# Shaping a minibinder against a DUF4304 protein

The target is a DUF4304 domain-containing protein from the Terrabacteria group, possibly a single domain of it: MIGSPEVNKIIRKILSPVLRGNGFDKVKTRNNWADRDPCIWVLNIRAVKPHSFPSVSVSVWLGIYYKFISPDIPGRLLVDTDKDGKLIPKEWMCHIRNHLVLAELDQSKYTKSLRSSAEANRNDIWWIEPDGSNLEDVIHDIKIAFFNSRNSVV

The starting minibinder has 78 residues: DDDDDDEEYYEFYEEFKNKKGNRIEFSVVFKISKKKFKLFKKDFEKRKKRIKKTDSNEASLSLASEFMDEAYEKYMKK

Predicted complex (target, then binder):
């Protein structure tokens, strides 16, 4: 059964270097920040093992947090800071949020275990096999999806 | 007197997809006048039409981010 250490290792090998090369100044495997004053861009990788399906679902969120929007709203949690005082918002605190879409829309090209209905397999969820056999393919597709989201090479 | 209205907290939430299926969510609470909030929403509807026509995540986020920068200058800058 594939676990978090294996997934994290491949993220750090394939995706994290791309993030550092594209302005992310704080790269922490599953949570990544680019301080682009007056905002902070957040890239979050969420991997979840669903209750009723043996594969691991992966989604990638890209968010933008605006420093000039006041945090003093009653009942709101404050944004964390790191030891240097820099803001590190969680992706769900971002004012603009979106999912990355699969780079290869036909995931069956590298994933054997997909949900039975097309609607359940959504174009913004990657599936990692329980044995991890497609792990590098999945992370590679996420890398391409991020790269296409930058539009910097095309 | 156009900008002398009392400021109140306004919640703004929008969720939609562009042509490629990229889901964009705006979730903001800000303190501005009722007059400015109405203008903000009018400006947003124009930008939303442009965002919905994009076919990449980069294009949609660029237009969304640009809108927020413009809205800051127009309605939130002190």
């Amino acid at each position: 059964m594939i676990g978090s250490p294996e997934v994290n290792k491949i993220i750090r090998k394939i995706l994290s270097p791309v993030l550092r090369g594209n302005g992310f100044d704080k790269v922490k495997t599953r949570n990544n920040w680019a301080d682009r004053d007056p905002c902070i861009w957040v890239l979050n990788i969420r991997a979840v093992k669903p209750h009723s399906f043996p594969s691991v679902s992966v989604s990638v969120w890209l968010g933008i947090y605006y420093k000039f929007i006041s945090p003093d709203i009653p009942g709101r949690l404050l944004v964390d800071t790191d030891k240097d005082g820099k803001l590190i918002p969680k992706e769900w605190m971002c004012h603009i949020r979106n999912h990355l879409v699969l780079a290869e829309l036909d995931q069956s090209k590298y994933t054997k275990s997909l949900r039975s209905s097309a609607e359940a397999n959504r174009n913004d969820i990657w599936w990692i096999e329980p044995d991890g056999s497609n792990l590098e393919d999945v992370i590679h597709d996420i890398k391409i999806a991020f790269f296409n989201s930058r539009n910097s090479v095309v | 007197d156009d900008d002398d209205d009392d400021e109140e907290y306004y919640e703004f939430y929008e969720e939609f997809k562009n042509k490629k299926g990229n889901r964009i969510e705006f979730s903001v609470v800000f303190k501005i006048s009722k007059k400015k909030f109405k203008l903000f929403k009018k400006d947003f509807e124009k930008r939303k039409k442009r965002i919905k026509k994009t076919d990449s995540n980069e294009a949609s986020l660029s237009l969304a981010s640009e809108f927020m920068d413009e809205a800051y200058e127009k309605y939130m800058k002190k």

The site centres on the target strand from His95 to His99, which pairs with the binder's second strand. The binder's second helix lies alongside, reaching from target Ser149 to Tyr66 and Phe68. Every structure and outcome here is computed, and none is measured. Each step alters the binder and is compared with the incumbent, the best design so far.

## The second helix and the middle of the pairing strand

What does S62A do in the second helix? It comes out about level in the prediction, so the starting design stays. Ser62 has no lasting contact, whereas alanine rests against target Ser152. Binder Asn57 meanwhile loses its hydrogen bond to target Ser149, and the small gains and losses may cancel.

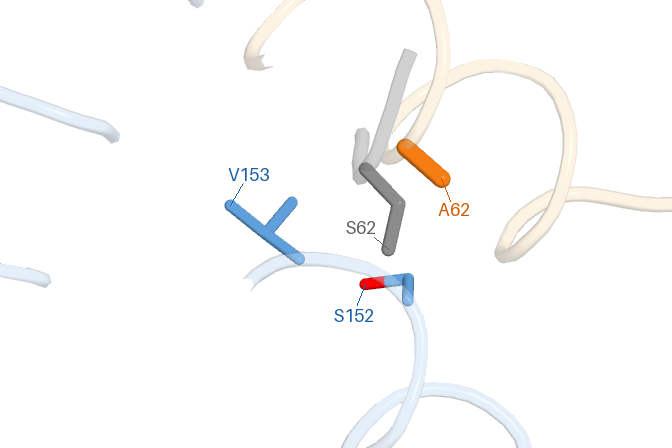
S62A beside target Ser152 and Val153, with the old side chain gray, the new one orange and target residues blue. These views use one predicted model apiece and draw its polar contacts as dashes; the discussion ignores those that don't recur across predictions.

How does V28F fare in the pairing strand? It comes out ahead in the prediction and becomes the incumbent. Valine and phenylalanine both touch target Ile69 and His95, but the larger, nonpolar ring probably covers them more fully.

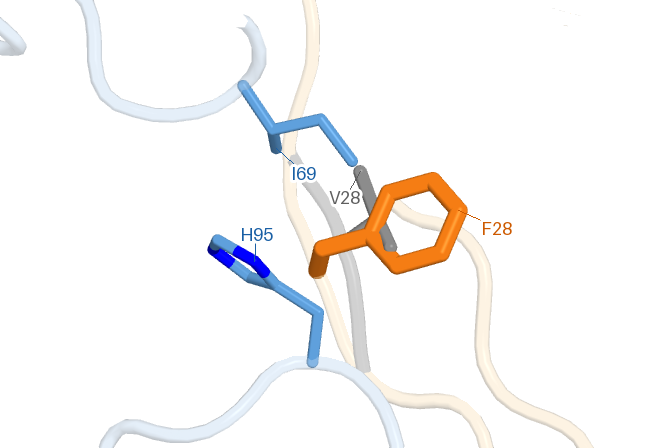
V28F with target Ile69 and His95.

What about F26V, two residues away? The prediction puts it far behind. Phe26 lies against target Ile96, while valine only grazes that residue and His95. The shorter side chain apparently leaves a hydrophobic space unfilled.

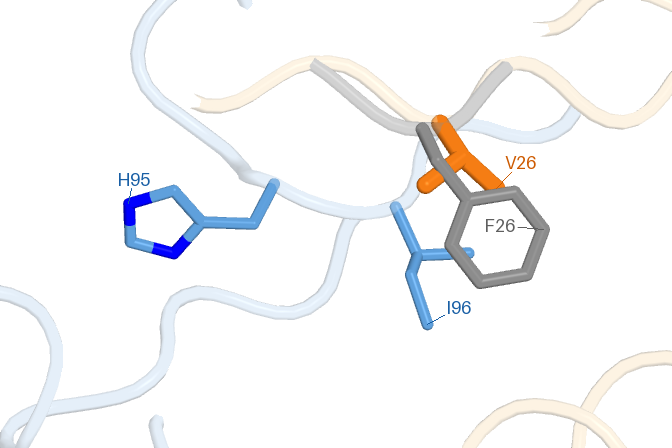
F26V with target His95 and Ile96.

What follows from L61S in the helix? This step comes out far behind in the prediction. Leu61 leans on target Asn98. Serine hydrogen-bonds to it instead, while binder Asn57 loses its own bond to that residue. The new polar contact seems a poor exchange for leucine's nonpolar bulk.

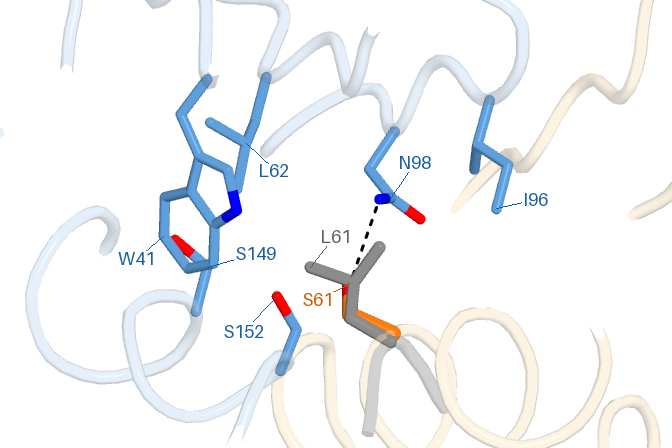
L61S among target Trp41, Leu62, Ile96, Asn98, Ser149 and Ser152.

How does I24V/F26A affect the strand? The pair falls far behind in the prediction, with no reliable placement of the binder. Ile24 and Phe26 both meet target Ile96 in the incumbent, and shortening them removes hydrophobic surface. This fits the F26V result, though the two substitutions cannot be judged separately.

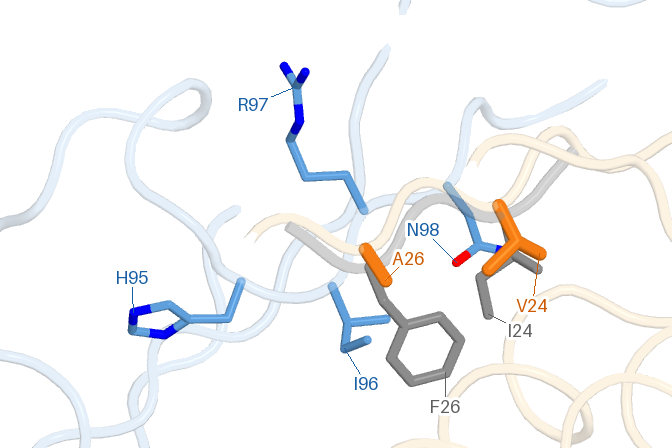
I24V/F26A near target His95, Ile96, Arg97 and Asn98.

Where does F28H lead? It comes out far behind in the prediction. Histidine keeps the contact with target His95 but loses Ile69, which both valine and phenylalanine reach. A nonpolar side chain therefore seems to matter more here than a ring as such.

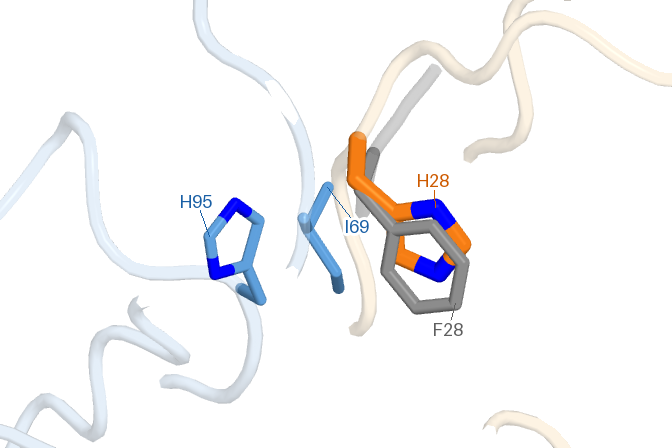
F28H with target Ile69 and His95.

## The second helix and the flanking strands

What happens with N57S? The design comes out behind in the prediction. Asn57 bridges target Asn98 and Ser149 with hydrogen bonds. Serine bonds to Asn98 and the backbone of His99 but gives up Ser149, and binder Leu61 shifts from target Asn98 to Ile64. The longer amide may be better at tying the two target segments together.

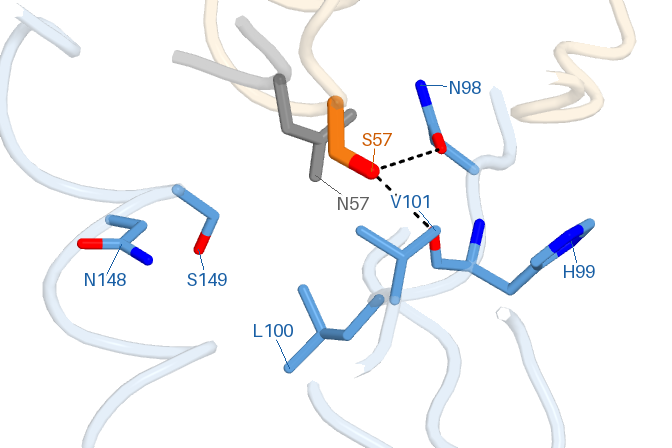
N57S with target Asn98, His99, Val101 and Ser149.

How does the helix take E58I/S65R? In the prediction, this pair lands far behind. Ile58 keeps glutamate's contact with target Ser149 and adds Asn148. Ser65 only brushes target Ile64, Tyr66 and Ile96, whereas arginine reaches Trp41. Binder Asn57 loses its bond to target Ser149. Crowding by the long, charged arginine or the branched isoleucine is plausible, but neither is tested alone.

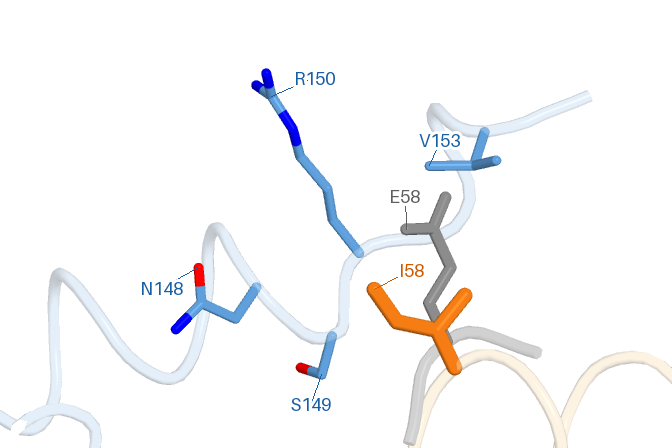
E58I near target Asn148, Ser149, Arg150 and Val153.

What does E15S do in the first strand? It comes out ahead in the prediction and joins V28F in the incumbent. Neither glutamate nor serine makes a lasting contact with the target. Binder Arg23 no longer sits near the like charge of target Arg122, but that is also true with F28H, so the contacts do not explain the gain.

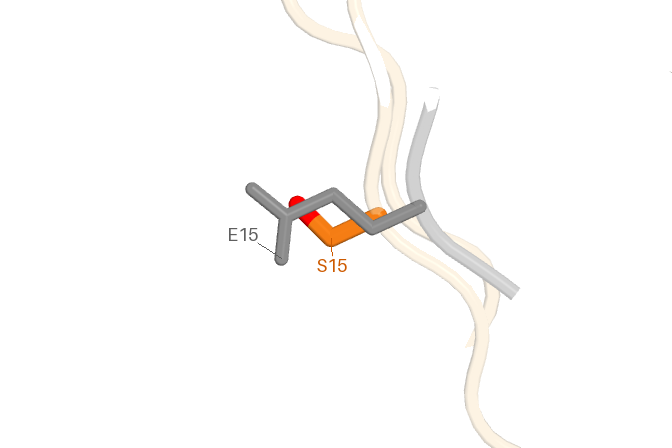
E15S, with no target residue close enough to draw.

How does L61N compare? The prediction places it behind the incumbent. Leucine's packing against target Asn98 and Ser149 gives way to hydrogen bonds with Asn98 and the Ser149 backbone. Binder Arg23 and Asn57 both lose their bonds to target Asn98. As with serine, a polar residue here seems to compete for a partner that is already engaged.

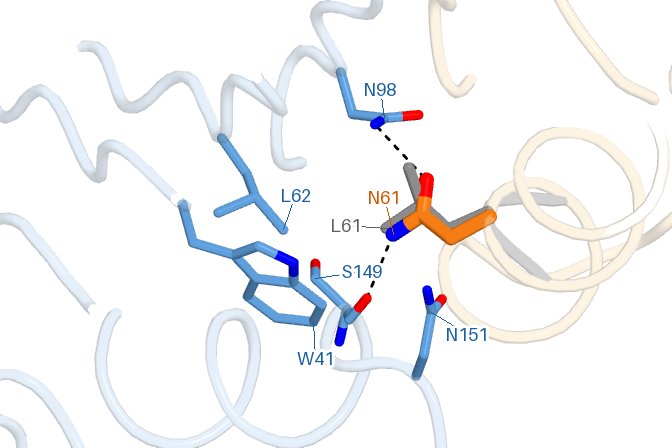
L61N among target Trp41, Leu62, Asn98, Ser149 and Asn151.

What comes of F30I/M68H? The pair comes out far behind in the prediction, and the binder's position becomes uncertain. Met68 lies against target Tyr66 and Ile96, a greasy patch that may suit histidine poorly. Phe30 has no regular target contact but could support the binder's fold. Either substitution might be responsible.

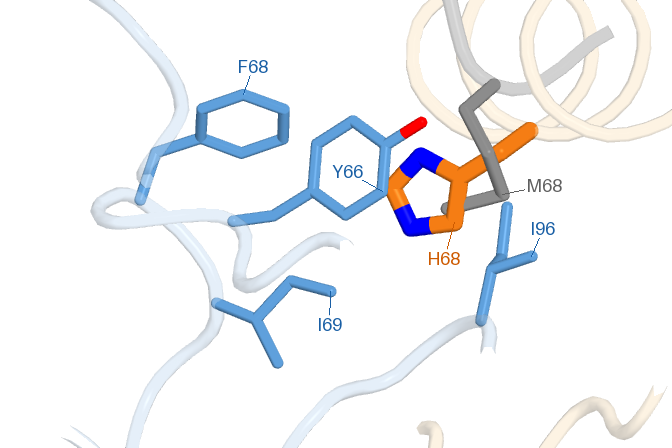
M68H near target Tyr66, Phe68, Ile69 and Ile96.

And L61F? This step ends far behind in the prediction. Where leucine touches target Asn98 and Ser149, the ring reaches Trp41, Leu62, Ile64, Ile96, Arg97 and Asn98. However, hydrogen bonds disappear from binder Arg23 to target Asn98, from Asn57 to Ser149, and from Glu58 to Asn148. The extra bulk probably pushes its neighbours out of position.

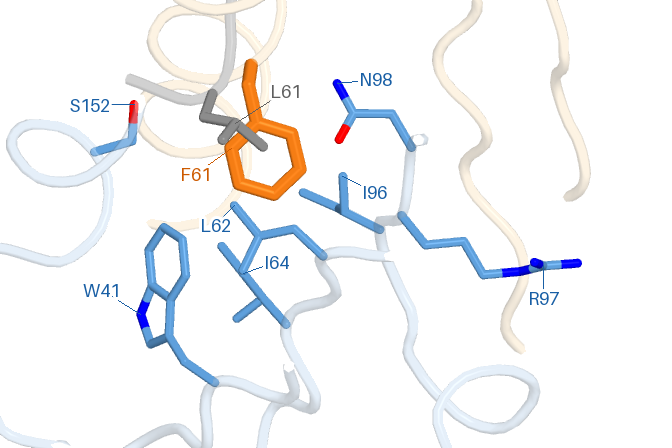
L61F among target Trp41, Leu62, Ile64, Ile96, Arg97 and Asn98.

What is the effect of M68L? It comes out behind in the prediction. Leucine keeps methionine's partners, target Tyr66 and Ile96, and binder Ala64 and Ser65 gain contacts with that patch. The contacts leave the setback unexplained, though methionine's flexible, unbranched chain may fit better.

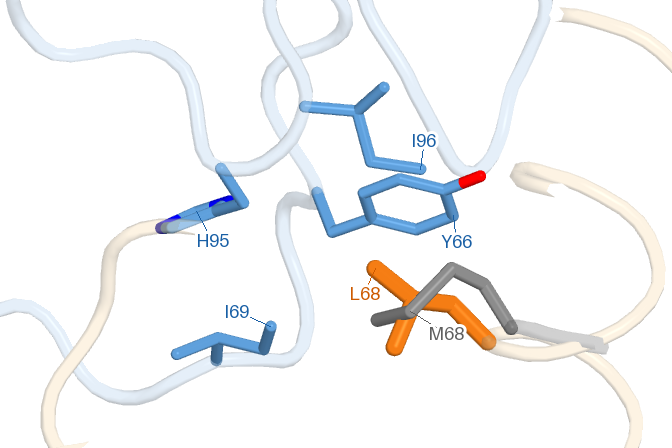
M68L with target Tyr66, Ile69, His95 and Ile96.

## The strands and the helix beside Ser149

How does Y9F/E25D fare? The prediction has the pair behind. Phe9 keeps tyrosine's contacts with target Ile73 and Pro74. Asp25 retains the backbone pairing with target Arg97 but loses glutamate's salt bridge and side-chain packing. The shorter acid is the likelier cause, although this step does not isolate it.

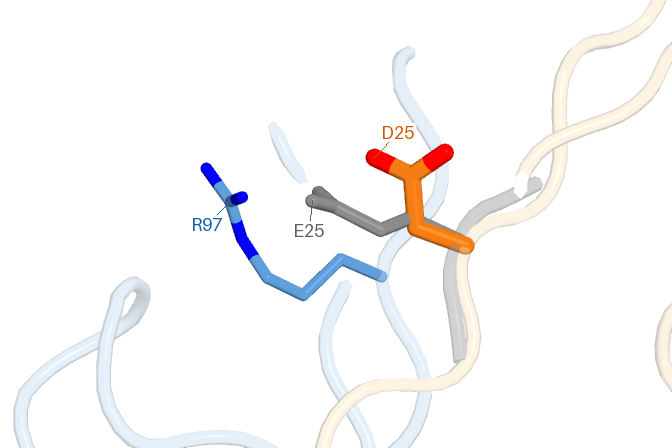
E25D with target Arg97.

What does N22W bring to the pairing strand? It comes out far behind in the prediction. Asparagine and tryptophan both rest against target Val101, so the large ring finds no new partner. The contacts offer no clear reason for so large a drop.

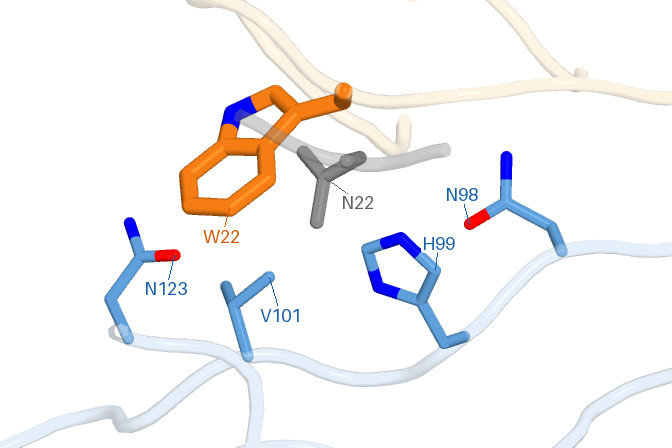
N22W near target Asn98, His99, Val101 and Asn123.

What happens with I24L/E58A? The pair comes out ahead in the prediction and becomes the incumbent. Ile24 only skims target Ile96, Arg97 and Asn98, whereas leucine settles against Asn98. Ala58 keeps glutamate's backbone bond to target Asn148 and its contact with Ser149, and adds a backbone hydrogen bond to Ser152. Binder Glu25 stops packing against target Arg97 but keeps the salt bridge. A closer fit at either position could explain the gain.

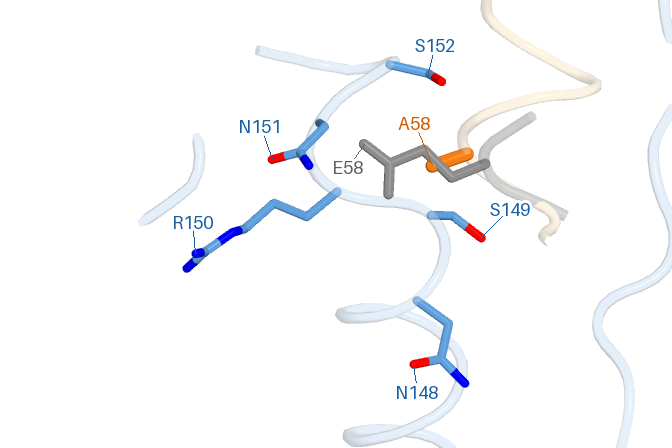
E58A with target Asn148, Ser149, Arg150, Asn151 and Ser152.

## The whole interface

The best design carries E15S/I24L/V28F/E58A. It comes out far ahead of the start in the prediction, with a confidently modelled interface.

Its sequence is: DDDDDDEEYYEFYESFKNKKGNRLEFSFVFKISKKKFKLFKKDFEKRKKRIKKTDSNAASLSLASEFMDEAYEKYMKK

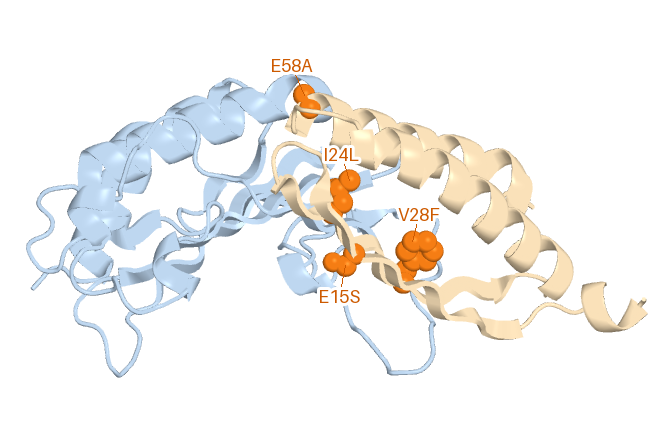
The final complex, with the target pale blue, the binder pale orange and side chains that differ from the start as orange spheres.

What does this target want from a binder? The predictions favor a strand paired along target His95 to His99, with large nonpolar side chains at binder positions 26 and 28. Phenylalanine serves at both, covering target Ile96, Ile69 and His95. Glu25 appears to supply the reach needed for a salt bridge to target Arg97.

In the binder's helix, they favor Asn57 bridging target Asn98 and Ser149, a medium-sized nonpolar Leu61, and Met68 against target Tyr66. Leu24 and Ala58 are favored as a pair, and Ser15 helps for reasons that remain unclear. Binder Tyr72 and Met76 also meet target Phe68, though neither is varied.

The predictions disfavor shrinking binder position 26, histidine at 28, tryptophan at 22, and polar or bulky aromatic residues at 61. In the modelled complex, an added contact is seldom worth disturbing the hydrogen bonds around target Asn98 and Ser149.